Student: The target is an AIG2 family protein from Methanohalobium. Its site is made mostly of loops and helices and is rich in aromatic side chains.

The target sequence is: MYVFVYGTLKSGCVNSNLLNDADFISSASTIDKYTMLDFGIFPGVVEGNTSKIYGEVYDVDFNTLVSIDEFEGVWFCRDEVRLDNNIIAYMYFLVQIPDAFDNKYEIVESGNWQC

The starting binder, a nanobody, is: QVQLQESGGGLVQPGGSLRLSCAASGDLSGLFFVGWYRQSPGKQRELVATIADGGLTKHVYSVKGRFTISRENAKNAWYLQMNSLKPEDTGVYYCHAVFRNGAESWGQGTQVTVSS

Modelled complex:
Amino acid sequence: MYVFVYGTLKSGCVNSNLLNDADFISSASTIDKYTMLDFGIFPGVVEGNTSKIYGEVYDVDFNTLVSIDEFEGVWFCRDEVRLDNNIIAYMYFLVQIPDAFDNKYEIVESGNWQC
Amino acid sequence: QVQLQESGGGLVQPGGSLRLSCAASGDLSGLFFVGWYRQSPGKQRELVATIADGGLTKHVYSVKGRFTISRENAKNAWYLQMNSLKPEDTGVYYCHAVFRNGAESWGQGTQVTVSS
């Protein structure tokens, strides 16, 4: 199963250990445009038309996918996206903003979040 | 249920320093982030700083360079180091924990008073 990560799960970022048992496939970008928000301590992608999203593709087993779903919690929901390398992968969309960050974010115009 | 208790507040002169502590009891599994908030008299509670479970931090503009949020990894405790204190920093300071499953907890608050 392919998962596309753009935030704190990326290689070298603070939560990359969740992917320790996964196979790194490549860097990639989404075919479609979205809007990436930066909350300072994590990013989130919502529907929009700001940029392609840049990130990393991993091949994960079912147990790892369940772990990622639990990690993303109620704040994110995964859906399939088409990537520029012709892979269809799960990407986690921000579906709920914690009250602490209501109107406290910046748009990442590049679509490329750096940890 | 996670319970939070703040300490370290008090009376301090302008330009002084305080260190607030937030101690947690209970199960921290699924912690997303912790924040410090303050409420000045007659104002709404406002965010001051946040720290993610993985250690990334953000501070609001009015305290940037003066306040530092941190976590002590071994003790389930978070700190707010407050330097160069100003009268406008006066208020009740709360710690707040937000979890991946949507649960959240607030502390009872600790009073900080900055006056000559």

Numbering runs sequentially along each chain, without an antibody scheme. How do the two meet?

Tutor: All structures and outcomes here are computed predictions, not experimental measurements. The binder's CDR1 loop lies on hydrophobic side chains, CDR2 covers target Ile41, and CDR3 runs alongside target Trp75. Each round mutates the template, meaning the best binder so far.

Student: Does L56I+G102D tend to improve or spoil binding?

Tutor: It is predicted to spoil it badly. In the template, CDR2's Leu56 rests against target Ile41 and Trp113, while CDR3's Gly102 grazes target Val74 and Trp75. The variant has no reliable placement. Isoleucine's earlier branching may fit poorly, or aspartate's charge may be unwelcome beside nonpolar residues.

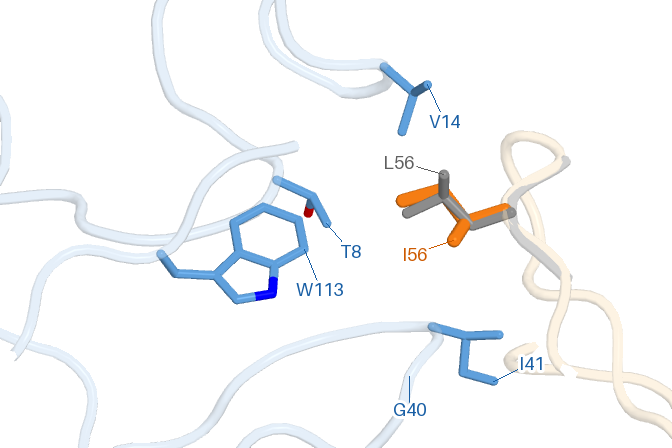
L56I is shown near target Ile41 and Trp113, with the old side chain gray, the new one orange and target residues blue. In every panel, a dashed line is a polar contact in that particular model; the text goes by what most predictions agree on, which may be fewer bonds.

Student: How does F32Y+G54S change binding?

Tutor: It sharply erodes predicted binding. CDR1's Phe32 sits against target Phe42 and Trp75, and CDR2's Gly54 just reaches target Val14. Both mutations add a hydroxyl near greasy surfaces, which could be costly, but the new arrangement is too uncertain to tell.

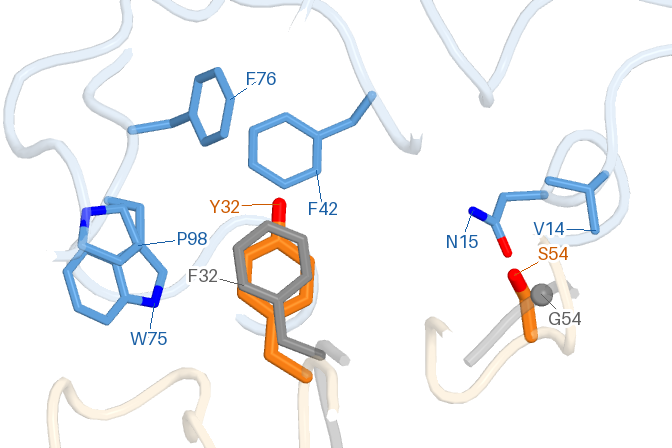
F32Y+G54S is shown with target Val14, Phe42 and Trp75.

Student: Would you label F32V+F33I a gain, a loss or neutral?

Tutor: A large predicted loss. Binder Phe33 spans target Ile41, Pro98, Ala100 and Phe101, next to the patch that binder Phe32 covers. With both rings gone, no convincing complex forms. The replacements are still hydrophobic, so size and flat shape probably matter.

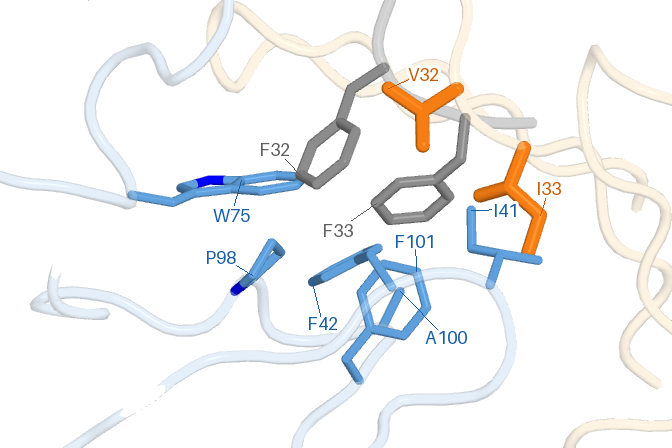
F32V+F33I is shown with target Ile41, Phe42, Trp75 and Phe101.

Student: Is the effect of A52V+L56F on affinity positive, negative or null?

Tutor: Strongly negative, as modelled. Ala52 and Leu56 of CDR2 both lean on target Ile41. Enlarging the two together may crowd that residue, though the variant's position is too doubtful to show a clash.

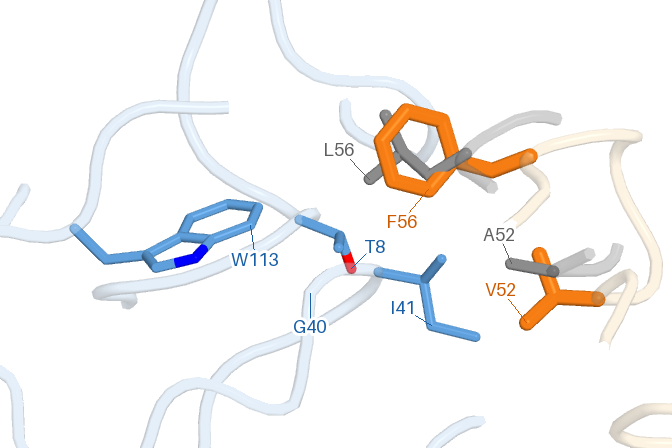
A52V+L56F is shown with target Gly40, Ile41 and Trp113.

Student: Any binding benefit from T57I+R100K?

Tutor: None. It's a serious predicted liability, leaving no dependable fit. CDR2's Thr57 only brushes target Gly40 and Ile41. CDR3's Arg100, however, lies against target Phe71 and hydrogen-bonds to its backbone, while its own backbone bonds to target Val74 and Trp75. Lysine keeps the charge but lacks the flat guanidinium group, which may be the trouble.

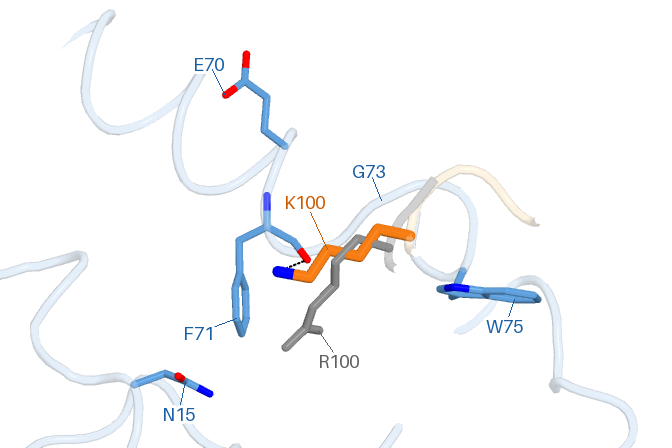
R100K is shown with target Glu70, Phe71 and Trp75.

Student: How does binding shift, if at all, with S29G+K58N?

Tutor: It shifts upward in the prediction, and this becomes the template. Position 29 in CDR1 has no lasting target contact before or after, and CDR2's Asn58 meets target Gly40 as lysine did. These contacts don't explain the gain, and neither mutation can be credited alone.

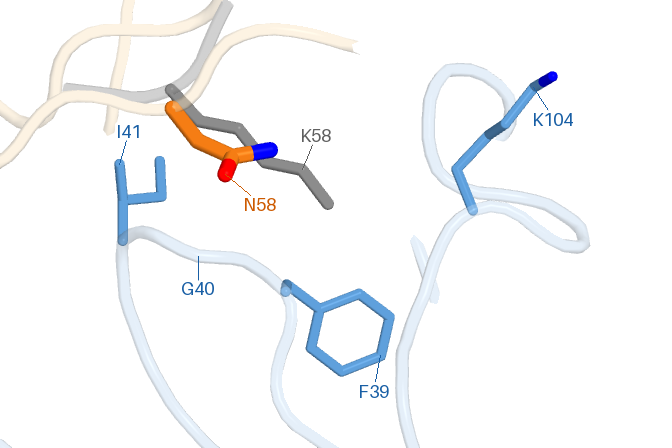
K58N is shown with target Phe39, Gly40 and Lys104.

Student: Does F33L+R100S improve or spoil binding?

Tutor: It is expected to spoil it severely, and the binder finds no clear seat. In this template, binder Phe33 touches target Ile41, Phe42, Pro98 and Phe101. Leucine probably covers less of that patch, while serine seems too short to replace arginine against target Phe71.

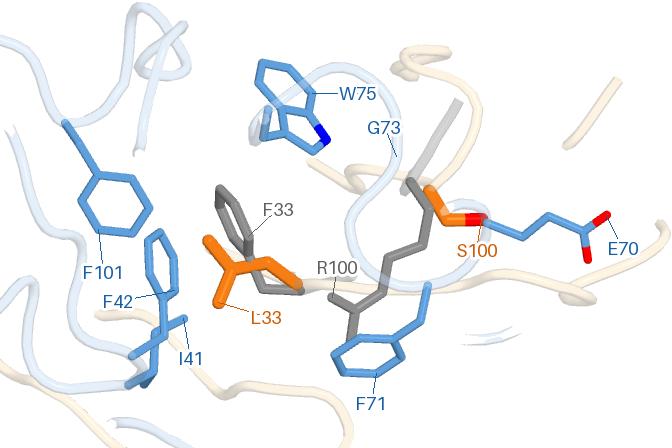
F33L+R100S is laid onto the template's pose, near target Ile41, Phe71 and Phe101.

Student: Briefly, what does N58Q+G102A do to binding?

Tutor: It erodes computed binding. Binder Gln58 still meets target Gly40, and Ala102 now presses on target Trp75, which glycine only skimmed. The contacts don't account for the decline, so an added contact is no guarantee of a better design.

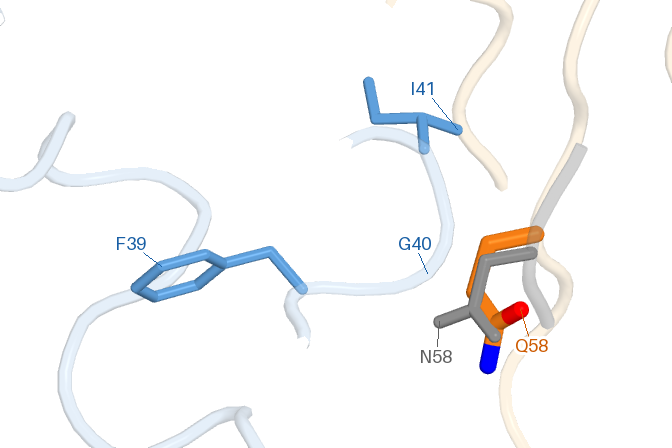
N58Q is shown with target Phe39, Gly40 and Ile41.

Student: Gain, loss or neutral for F33I+R100W?

Tutor: A heavy predicted loss, with no trustworthy complex. The binder gives up both the ring lying on target Ile41 and Phe101 and the arginine bonded to target Phe71. Tryptophan might seem suited to an aromatic neighbor, but it is rigid and donates hydrogen bonds with a different geometry.

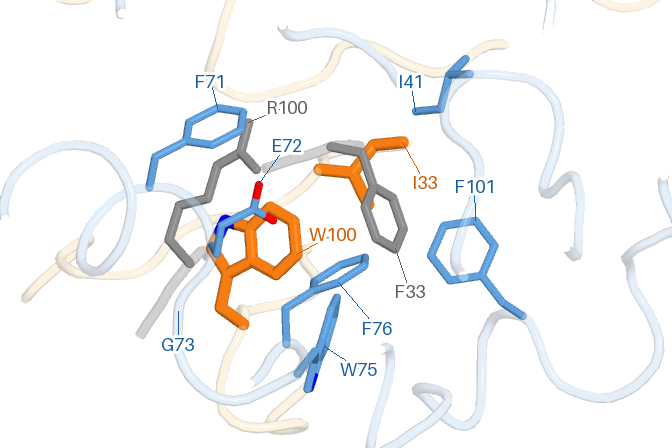
F33I+R100W is shown with target Ile41, Phe71, Trp75 and Phe101.

Student: Is N58W+N101V positive, negative or null for affinity?

Tutor: Very negative in the prediction. Binder Asn58 sits against target Gly40, and CDR3's Asn101 hardly reaches target Val74. The new contacts can't be read reliably. Tryptophan may be too bulky against the target's loop, or branched valine may distort CDR3.

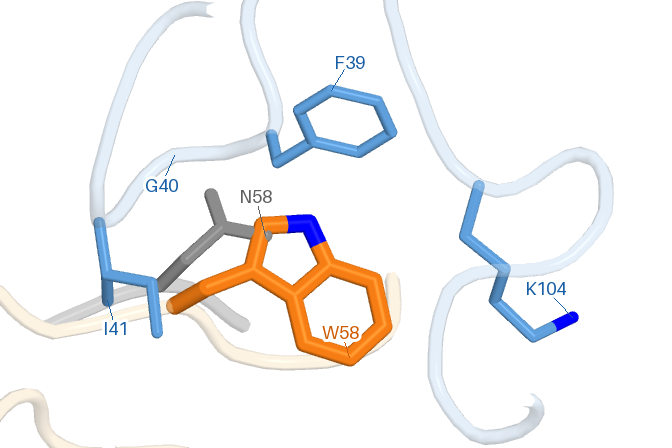
N58W is shown with target Phe39, Gly40 and Lys104.

Student: Does T57A+F99G bring any binding benefit?

Tutor: None. It's a major predicted liability, and the binder's placement becomes uncertain. Binder Thr57 is peripheral, but CDR3's Phe99 hydrogen-bonds through its backbone to target Trp75. Glycine could make that bond in principle, yet its flexibility may loosen the loop that presents it.

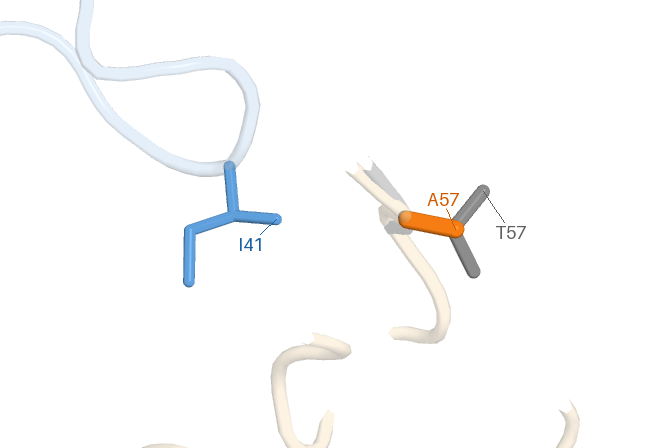
T57A is laid onto the template's pose, beside target Ile41.

Student: Could you tell me how binding shifts with T57V+V98Y?

Tutor: It shifts downward, as modelled. Binder Val57 stays at the fringe of target Gly40 and Ile41. In CDR3, Tyr98 keeps valine's contact with target Trp75, reaches target Pro98 and hydrogen-bonds to the backbone of target Asp99. Those additions leave the decline unexplained.

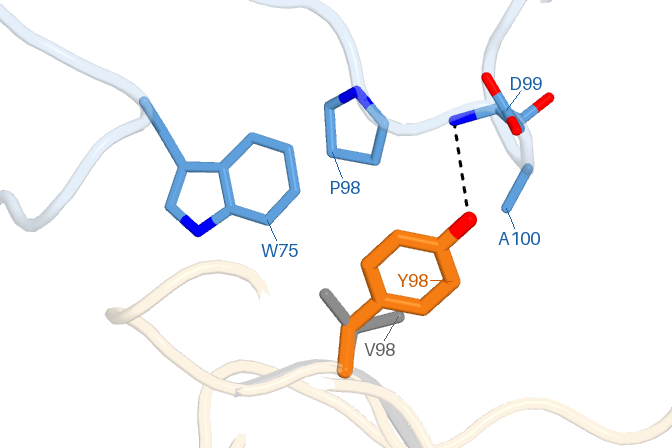
V98Y is shown with target Trp75, Pro98 and Asp99.

Student: Would T50Y+L56G tend to improve binding or spoil it?

Tutor: It tends to spoil predicted binding. In CDR2, Tyr50 retains threonine's contacts with target Ile41 and Phe101 and adds a hydrogen bond to the backbone of target Phe39. But binder Leu56 covered target Val14, Ile41 and Trp113, whereas glycine scarcely reaches Ile41. The lost hydrophobic packing plausibly outweighs the new bond.

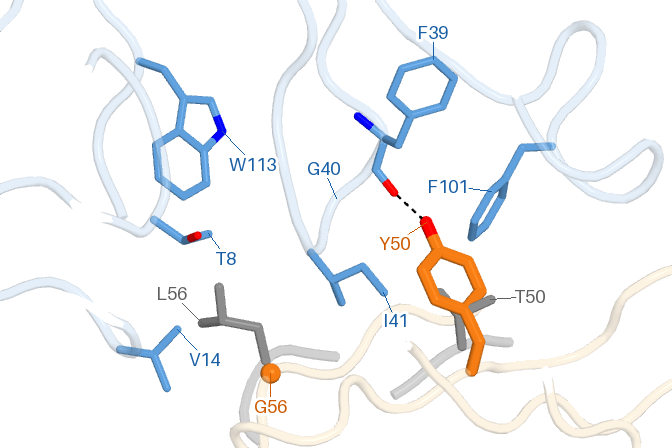
T50Y+L56G is shown with target Val14, Phe39, Ile41 and Trp113.

Student: How does N58Q+R100L change binding?

Tutor: It greatly erodes expected binding, leaving no credible pose. The earlier variant carrying N58Q still sat on the target, so suspicion falls mainly on R100L. Leucine offers hydrophobic surface, but its side chain cannot hydrogen-bond to the backbone of target Phe71.

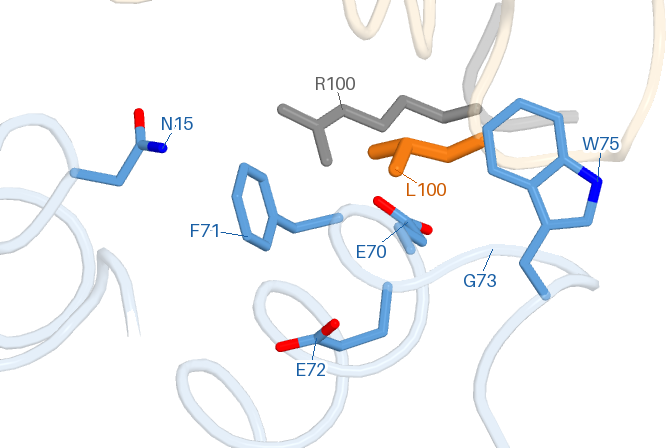
R100L is shown with target Glu70, Phe71 and Trp75.

Student: Is H96L+F99L a gain, a loss or neutral?

Tutor: A predicted gain, and it becomes the template. In CDR3, Leu96 settles against target Ala100, which histidine only grazed, and Leu99 preserves the backbone bond to target Trp75. Binder Glu104 gains contact with target Trp75 and Pro98, plus a hydrogen bond to the backbone of target Asp99, while binder Arg100 loses its backbone bond to Trp75. A better nonpolar match and a resettled loop may both contribute.

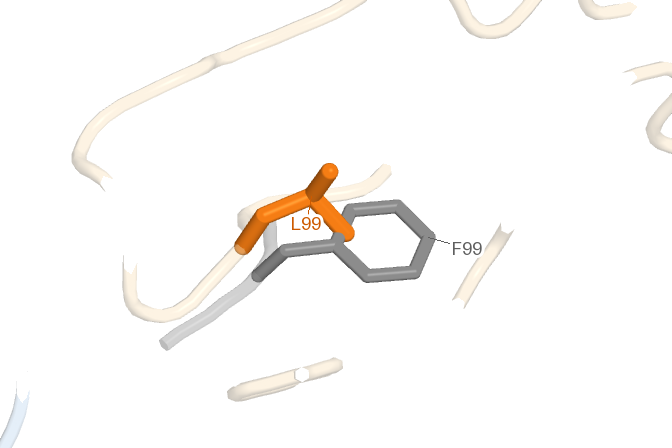
F99L is shown with no target residue near enough to be drawn.

Student: Is the effect of L56P+G102Y positive, negative or null?

Tutor: Strongly negative for predicted affinity, with no well-defined complex. Proline removes the leucine covering target Val14, Ile41 and Trp113 and constrains the backbone. Tyrosine puts a large ring where glycine skirted target Val74 and Trp75. Either could disrupt the fit.

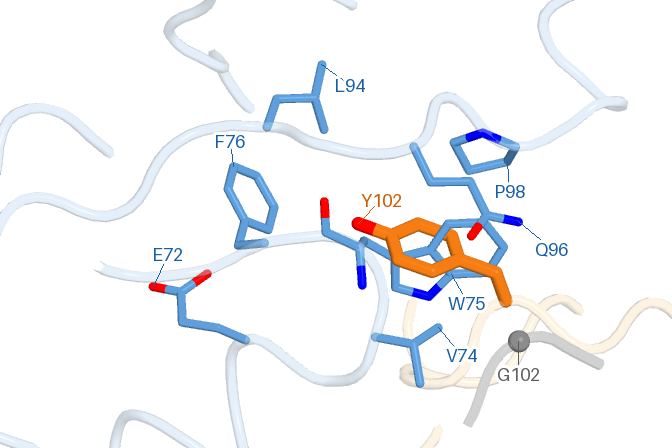
G102Y is laid onto the template's pose, near target Val74, Trp75 and Phe76.

Student: Any benefit from F32T+R100F?

Tutor: None. It's a severe liability for computed binding, and the docking is unresolved. Threonine probably can't replace the ring against target Phe42 and Trp75. Phenylalanine might stack on target Phe71, but it cannot supply arginine's side-chain hydrogen bond.

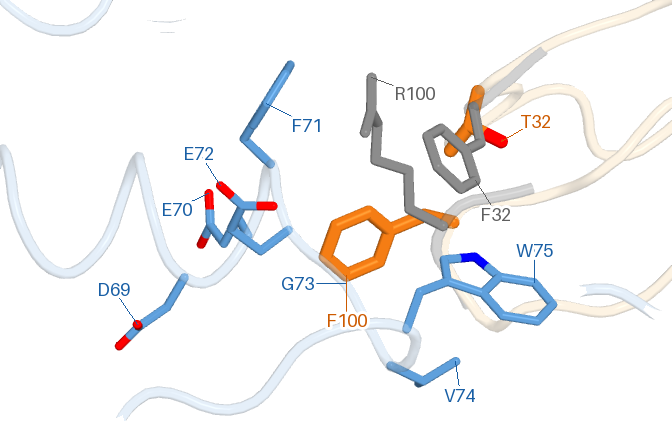
F32T+R100F is laid onto the template's pose, near target Phe71, Val74 and Trp75.

Student: Which design is best overall?

Tutor: The one carrying S29G+K58N+H96L+F99L. It is predicted to be far better than the start, and its interface is modelled with confidence.

Its sequence is: QVQLQESGGGLVQPGGSLRLSCAASGDLGGLFFVGWYRQSPGKQRELVATIADGGLTNHVYSVKGRFTISRENAKNAWYLQMNSLKPEDTGVYYCLAVLRNGAESWGQGTQVTVSS

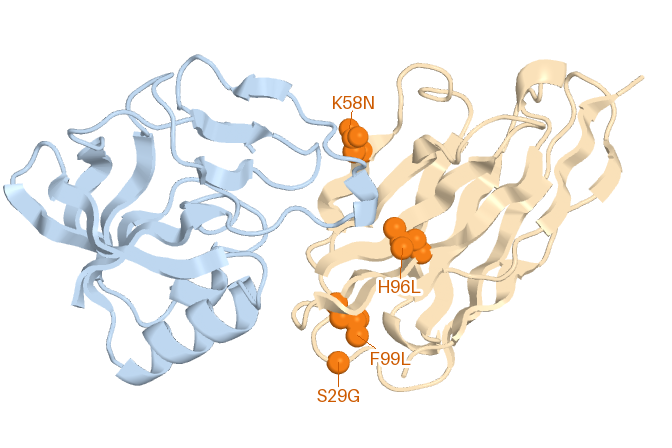
The whole final complex is shown with the target pale blue, the binder pale orange and the side chains that differ from the start as orange spheres.

Student: So what does this target want from a binder?

Tutor: The predictions favor closely fitted hydrophobic contacts, edged by hydrogen bonds to the target's backbone. In CDR1, that means phenylalanine at 32 against target Phe42 and Trp75, and at 33 across target Ile41, Pro98, Ala100 and Phe101. In CDR2, compact Thr50 and Ala52 sit on target Ile41, Leu56 extends the cover to target Val14 and Trp113, and modestly sized Asn58 meets target Gly40.

In CDR3, they favor arginine at 100, which both lies on target Phe71 and bonds to its backbone. Aliphatic Leu96 meets target Ala100, Val98 meets target Trp75 and Pro98, and Leu99 holds Trp75 through its backbone, so no ring is needed at 99. Binder Glu104 bonds to the backbone of target Asp99 and Ala100, despite Asp99's like charge, and framework Tyr37 also bonds to the backbone of Ala100.

The predictions disfavor replacing binder Phe32, Phe33, Leu56 or Arg100, even conservatively, and enlarging Gly102. Changes at binder Thr57 also appear only in poorer variants. Because the mutations come in pairs, these preferences for single positions remain inferences.